# Editing a minibinder against a Brassicaceae dynein light chain

The starting design is a 65-residue minibinder that pairs its strands with those of a Brassicaceae dynein light chain and rests a helix against them. All structures and binding effects described here come from computational prediction, not from experiment.

Target sequence: MNDARRKKSVNGGAPAQTNPDDRRSSLPELEASPPAGKRAVVKSADMKEDMQKEAIDIAITAFEKFGVEKDIAENIKKEFDKKHGATWHCIVGRNFGSYVTHETNHFVYFYLDQKAVLLFKSG

Starting design: MPKKIRIIFDGDEGDKFAYYKPDGVYSAYFNLEDSDIPFVVVADTKEELEEGIRLLKEEYEKLKQ

The predicted pose of the binder on its target:
Amino acid sequence: MNDARRKKSVNGGAPAQTNPDDRRSSLPELEASPPAGKRAVVKSADMKEDMQKEAIDIAITAFEKFGVEKDIAENIKKEFDKKHGATWHCIVGRNFGSYVTHETNHFVYFYLDQKAVLLFKSG
Amino acid sequence: MPKKIRIIFDGDEGDKFAYYKPDGVYSAYFNLEDSDIPFVVVADTKEELEEGIRLLKEEYEKLKQ
């Protein structure tokens, strides 16, 4: 047996890309890696970088605190309303299409591990 | 106040999403033509909602071609 390998952290990148087809919209990516095992990947943003980091931190906390995605989305939205003024919108999930409009500088779409978080201000 | 539009098609099967809708906001949840994923439109007015639905359908048709 041996060395269950604590999940070697990979730095060579041995991505197990299997059937990847990249059906994606155009995206400039801004990558952020939280330190403790959740991986945050910003897929699209129109938002100041410190606010993006705040969004990721608030989302990490919400995912740790709640198990139901609706409660997670509510928490993220309410924290942002409280800290930055109404009205924020948050959609949490994995496989959905969307059309939204947002105020300039108030939009971020990112993944935490396999979950998408869409957070934006409108109204 | 300038607004920007984002249309996102992401995913490969009809999974779910969660949205806590604020009062006074318009939204529509639907599937298009047996798409593999559901769609959501969020808008501040009914007119924006109807236009968002129309635009989302147009972009989805382009994607299918």

Binder strands 1 and 4 flank the target segment from Gly97 to His102, while strand 2 pairs with target Val92 and the helix leans on target Tyr99. Target residues are always identified as such; all others are the binder's. Each mutant is made from, and compared with, the best design so far, called the working design.

## R6M/L56Y

Arg6 hydrogen-bonds to target Ser44 and His102, and Leu56 in the helix touches target Ser98 and Tyr99. Is the R6M/L56Y mutant a stronger binder?

No, it is predicted to be weaker. No reliable pose emerges, so lost hydrogen bonds and crowding by tyrosine are only possible explanations.

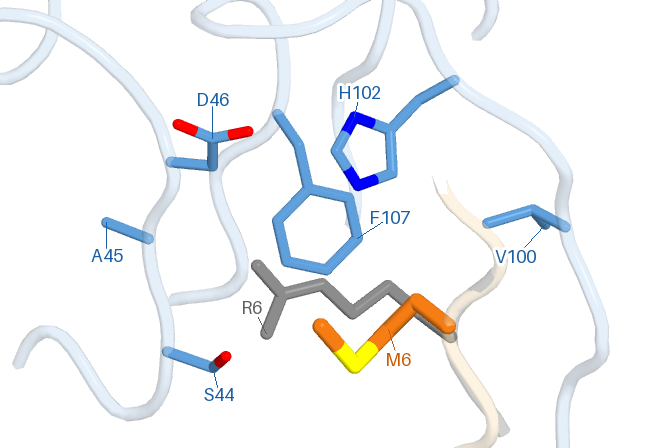
R6M near target Ser44, His102 and Phe107, with the old side chain gray, the new one orange and target residues blue. In every panel, a dashed line is a polar contact in that particular model; the discussion ignores those that don't recur across predictions.

## R6K/F9L/F39K/D44A

Arg6 bonds to target Ser44 and His102, and Asp44 to target Ser122. Phe39 lies against target Gly97, which Phe9 grazes. Would R6K/F9L/F39K/D44A disrupt binding?

Yes, predicted binding is severely disrupted, and the binder's placement becomes uncertain. A charge replacing a packed ring may be costly, but no edit is isolated.

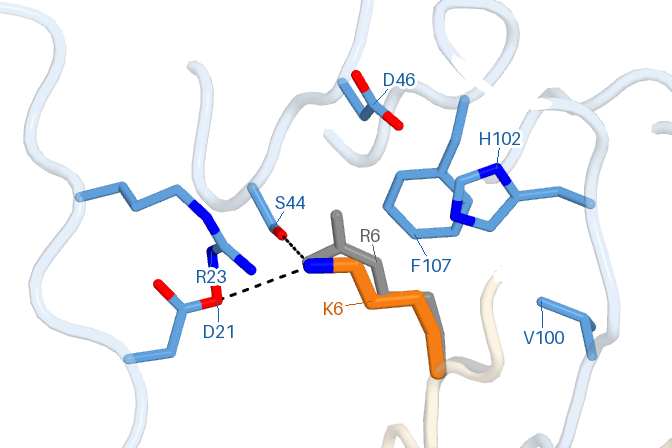
R6K beside target Ser44, Asp46 and His102.

## I5T/P22Q

Ile5 in strand 1 contacts target Tyr99 and Thr101, while loop residue Pro22 meets target Thr87 and His89. Does I5T/P22Q give the target a stronger partner?

No, a much weaker one is predicted, with no dependable pose. Both edits put polar groups at packing sites, which may explain the loss.

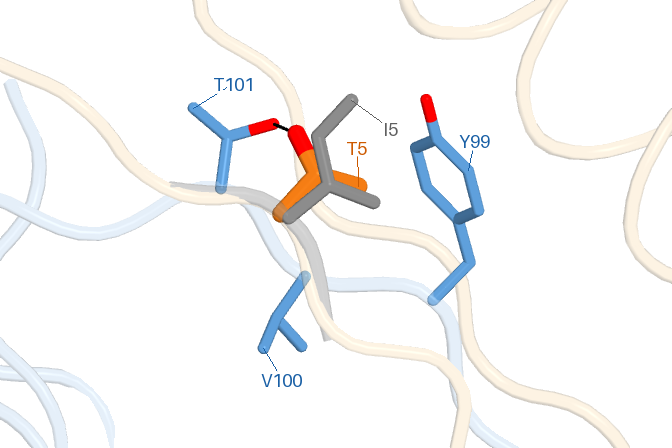
I5T beside target Tyr99 and Thr101.

## I7N/K16H

Ile7 in strand 1 rests on target Tyr99, and loop residue Lys16 skims target Glu69 and Gly93 to Asn95. What is the expected outcome of I7N/K16H?

Probably greatly diminished binding. The new contacts cannot be trusted, but asparagine is plausibly a poor substitute for isoleucine against an aromatic ring.

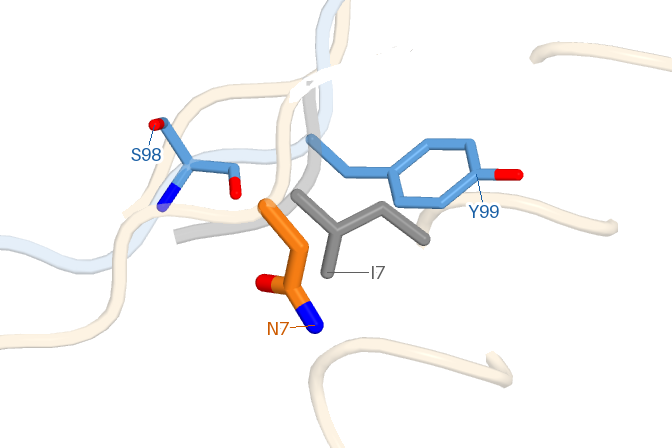
I7N beside target Ser98 and Tyr99.

## P2S

Pro2, near the chain's start, hydrogen-bonds to target Thr104 through its backbone. How should P2S compare with the working design?

Binding is likely comparable. Serine keeps the backbone bonds and adds a side-chain bond to target Thr104, perhaps worth little in competition with water. The edit is not kept.

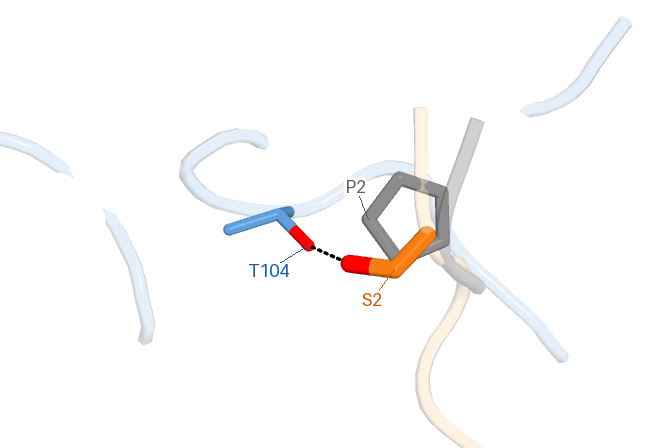
P2S beside target Thr104.

## P2E

Pro2 therefore still holds target Thr104 by its backbone. Is the P2E mutant a stronger binder?

Yes, it is predicted to be stronger, and it becomes the working design. Glutamate bonds to target Thr104 through backbone and side chain, and Glu13 gains a backbone bond to target Asn95. Since serine's extra bond brought no gain, the negative charge may be what helps.

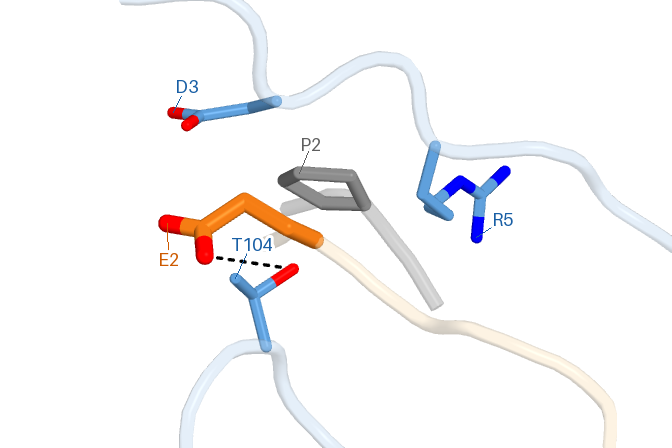
P2E near target Arg5 and Thr104, with the old binder laid onto the new pose.

## R6I/A18S

Arg6 bonds to target Ser44 and His102, while Ala18 in strand 2 nestles against target Glu69 and Lys70. Would R6I/A18S disrupt binding?

Yes, binding is predicted to suffer. Without a trustworthy pose, contacts cannot show which edit is responsible.

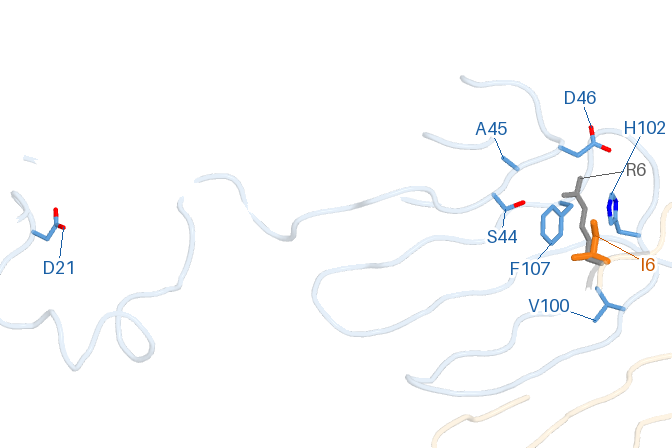
R6I near target Ser44, His102 and Phe107.

## M1P/F17P/Y20S/L55V

Met1 brushes target Glu103, Phe17 touches target Ile91 and Phe96, Tyr20 lies along target Glu74, Lys77 and Lys78, and Leu55 meets target Tyr99. Does M1P/F17P/Y20S/L55V give the target a stronger partner?

Yes, a much stronger one is predicted, and all four edits carry forward. Pro1 settles against target Glu103, Pro17 and Val55 keep their predecessors' partners, and Ser20 gains hydrogen bonds to the backbone of target Cys90. Serine may let strand 2 approach more closely while proline stiffens the preceding loop, but the credit belongs to the set.

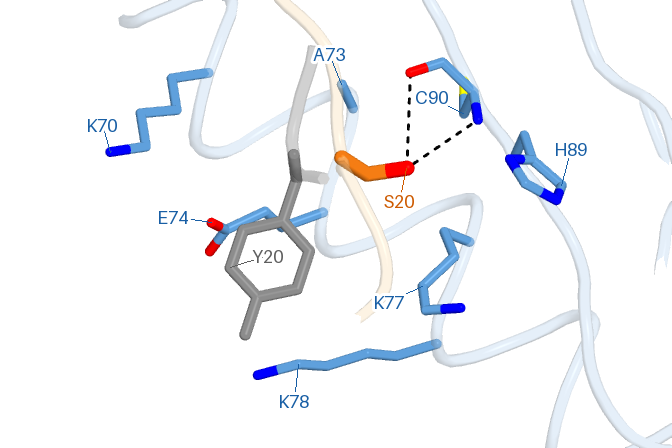
Y20S among target Glu74, Lys77 and Cys90.

## R6I/D12E

Arg6 still bonds to target Ser44 and His102, and loop residue Asp12 scarcely reaches target Asn95. What is the expected outcome of R6I/D12E?

Probably improved binding, so both edits are kept. Ile6 gives up arginine's side-chain bonds but still touches target His102 and Phe107. Backbone bonds form from Glu12 to target Asn95 and from Asp10 to target Phe96, suggesting a better-seated loop. The earlier loss with R6I may reflect A18S or the different background.

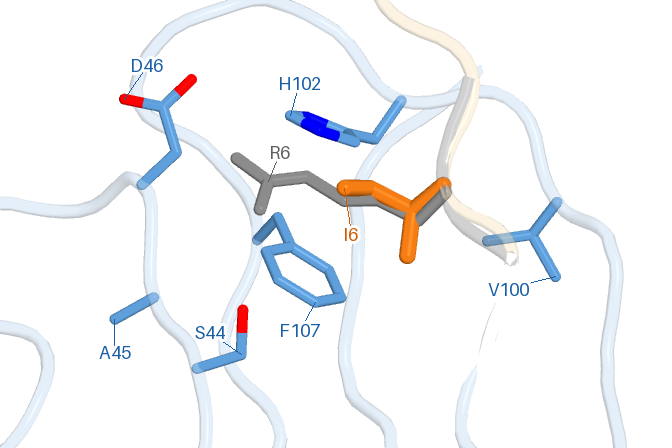
R6I beside target Val100, His102 and Phe107.

## E12R

The backbone of Glu12 bonds to target Asn95. How should E12R compare with the working design?

Binding is likely impaired. Arginine keeps that bond and adds packing there, but Asp10 loses its backbone bond to target Phe96, and Ile37 leaves target Asn95. Reversing the charge may unsettle the loop.

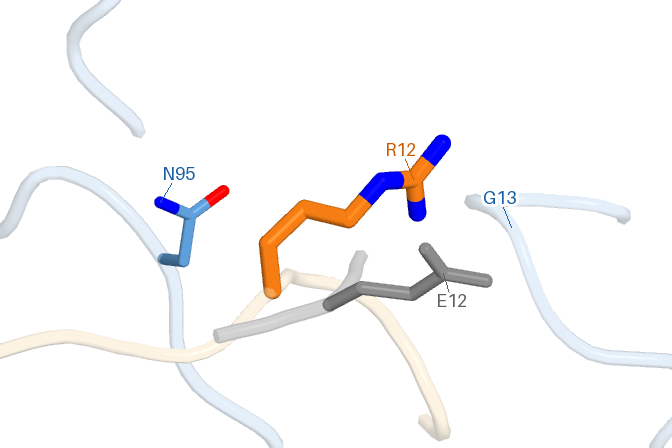
E12R near target Gly13 and Asn95, with the old binder laid onto the new pose.

## A18S/P22S

Ala18 sits against target Glu69 and Lys70, and Pro22 against target His89. Is the A18S/P22S mutant a stronger binder?

No, it is predicted to be weaker. Ser18 preserves alanine's contacts, whereas Ser22 makes only glancing ones. Losing proline's packing and rigidity is a plausible cause, though A18S may contribute.

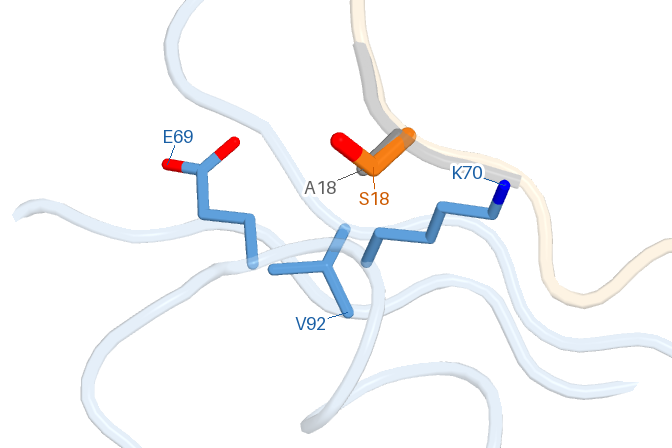
A18S beside target Glu69, Lys70 and Val92.

## E2G/I7M/I8L/A18Y

Glu2 bonds to target Thr104, Ile7 touches target Tyr99, Ile8 meets target Phe107 and Tyr109, and Ala18 faces target Glu69 and Lys70. Would E2G/I7M/I8L/A18Y disrupt binding?

Yes, predicted binding falls sharply, even though Tyr18 gains a hydrogen bond to target Glu74. Leu8 trades target Phe107 for target Leu118, and Pro1 and Lys3 lose contacts. Adding flexible glycine and removing strand-favoring isoleucines may loosen strand 1.

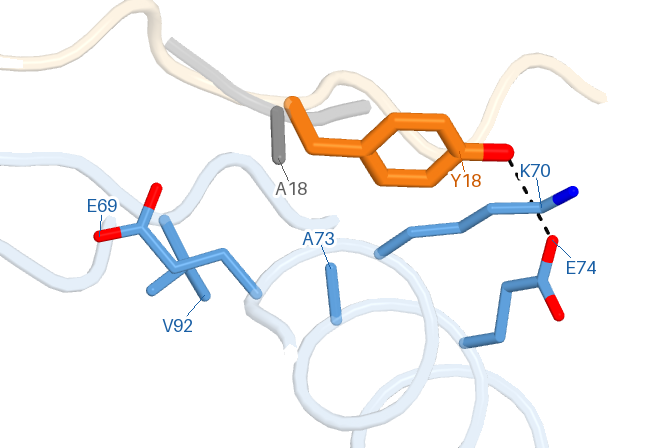
A18Y beside target Glu69, Lys70 and Glu74.

## D10E/Y19L

Asp10 hydrogen-bonds to target Phe96, Tyr109 and Tyr111, and Tyr19 to target His89. Does D10E/Y19L give the target a stronger partner?

No, a weaker one is predicted. Of those bonds, only the one to target Tyr109 survives, although Leu19 adds a backbone bond to target Lys70. Glutamate may be too long for this site, and leucine lacks tyrosine's hydroxyl.

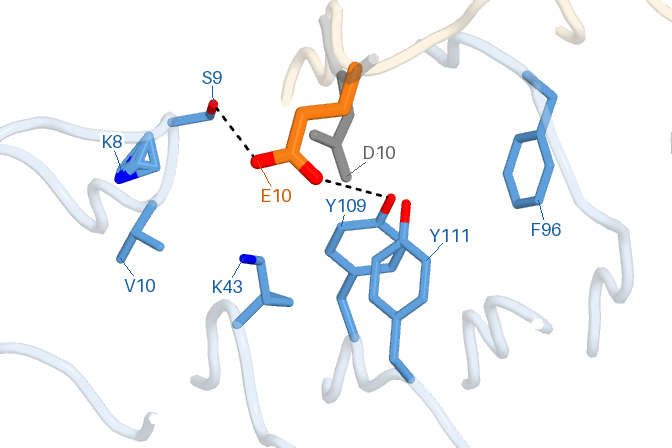
D10E among target Phe96, Tyr109 and Tyr111.

## K21I/P22S

Lys21 has no lasting contact with the target, while its loop neighbor Pro22 rests on target His89. What is the expected outcome of K21I/P22S?

Probably greatly diminished binding. Ile21 reaches target His89 and Ser22 bonds to target Lys77 and His89, but the binder shifts and Tyr19 loses its hydrogen bond. Proline may be needed to hold this loop's shape.

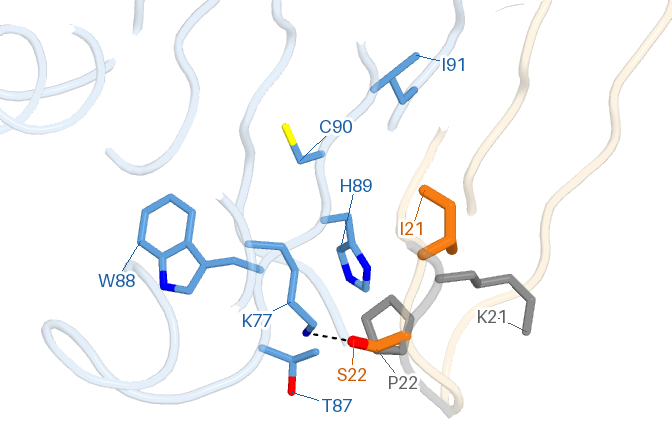
K21I and P22S near target Lys77 and His89, with the old binder laid onto the new pose.

## F39M

Phe39 in strand 4 covers target Gly97. How should F39M compare with the working design?

Binding is likely impaired. Methionine touches the same glycine, but Asp10 and Val40 lose contacts with target Phe96, and Ile37 with target Asn95. A flat ring probably covers the backbone exposed at glycine better than a flexible chain does.

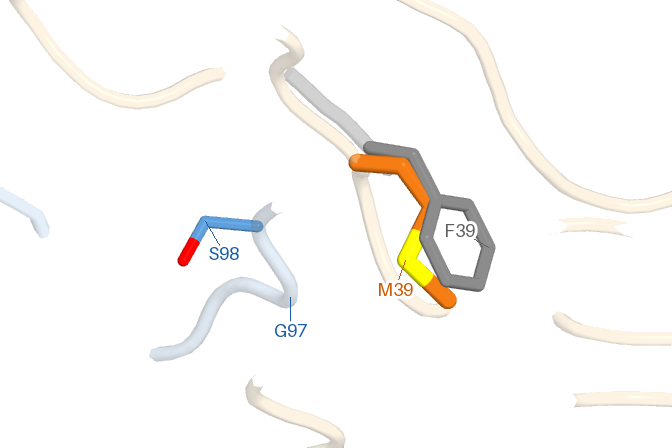
F39M beside target Gly97 and Ser98.

## I5L

Ile5 leans on target Tyr99. Is the I5L mutant a stronger binder?

No, it is predicted to be weaker. Leucine keeps that contact, so local packing offers no clear explanation. Hydrogen bonds are lost at Asp10, Glu12 and Asp44, hinting that isoleucine's branching near the backbone helps align the sheet.

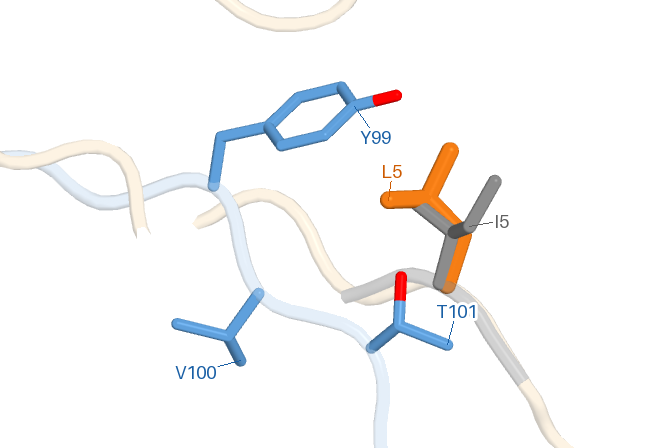
I5L beside target Tyr99 and Thr101.

## E2Q/E13N/P38L/F39T

Glu2 bonds to target Thr104, Glu13 grazes target Asn95, Pro38 touches target Phe96, and Phe39 covers target Gly97. Would E2Q/E13N/P38L/F39T disrupt binding?

Yes, a large loss is predicted. Gln2, Asn13 and Thr39 keep the same partners, but Leu38 and Val40 no longer touch target Phe96, and Glu12 and Ile37 lose contacts with target Asn95. Looser packing around the start of strand 4 may be responsible.

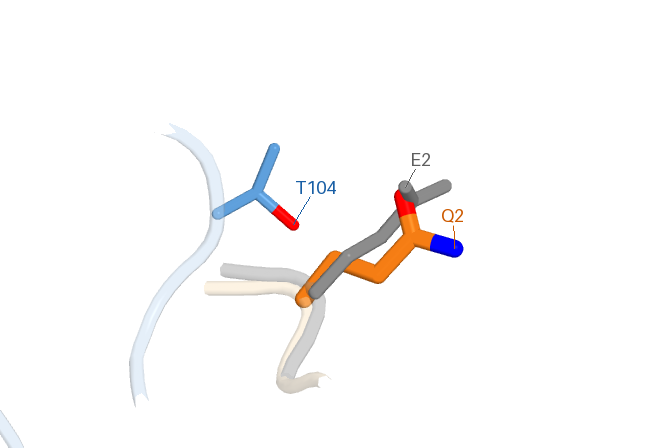
E2Q beside target Thr104.

## E2M/K3L/A18R/P22L

Glu2 and Lys3 lie along target Thr101 to Thr104, Ala18 meets target Glu69 and Lys70, and Pro22 touches target His89. Does E2M/K3L/A18R/P22L give the target a stronger partner?

No, a far weaker one is predicted, and the binder cannot be placed reliably. Arginine may crowd alanine's site, or the loop may miss its proline, but the effects cannot be separated.

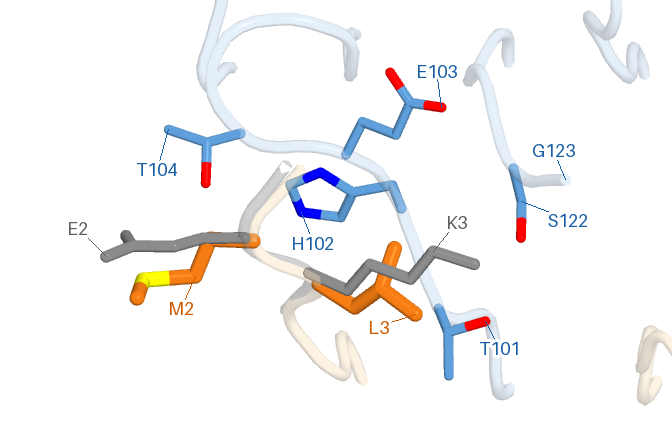
E2M and K3L beside target Thr101, His102, Glu103 and Thr104.

## The final design

The best design overall carries M1P/P2E/R6I/D12E/F17P/Y20S/L55V. It is predicted to bind far better than the start, through a confidently modelled interface.

Final sequence: PEKKIIIIFDGEEGDKPAYSKPDGVYSAYFNLEDSDIPFVVVADTKEELEEGIRVLKEEYEKLKQ

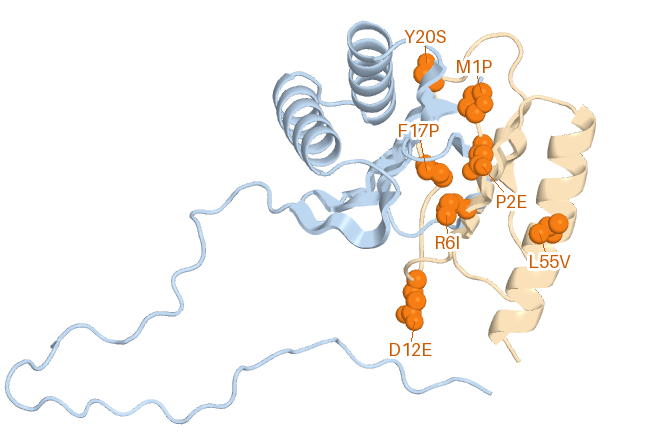
The final complex, with the target pale blue, the binder pale orange and side chains that differ from the start as orange spheres.

## What this target wants from a binder

The predictions favor backbone pairing on both sides of the target segment from Phe96 to Thr104, supplied by binder positions 2, 4, 6, 8 and 10 on one side and 38, 40 and 42 on the other. Branched hydrophobic side chains suit this framework: Ile5, Ile7, Val41, Val55 and Leu56 surround target Tyr99, while Ile6 and Ile8 meet target Phe107.

Single edits give the clearest preferences: glutamate over proline or serine at binder position 2, isoleucine over leucine at 5, glutamate over arginine at 12, and phenylalanine over methionine at 39.

Combined edits suggest, less firmly, a short acid at binder position 10 for target Tyr109 and Tyr111, proline at 17, small residues at 18 and 20 against the target's helix, and Tyr19 and Pro22 against target His89.

The predictions disfavor polar replacements at binder positions 5, 7 and 39, and every mutant that removes Pro22. They also caution against chasing a new hydrogen bond at the expense of strand pairing and loop shape.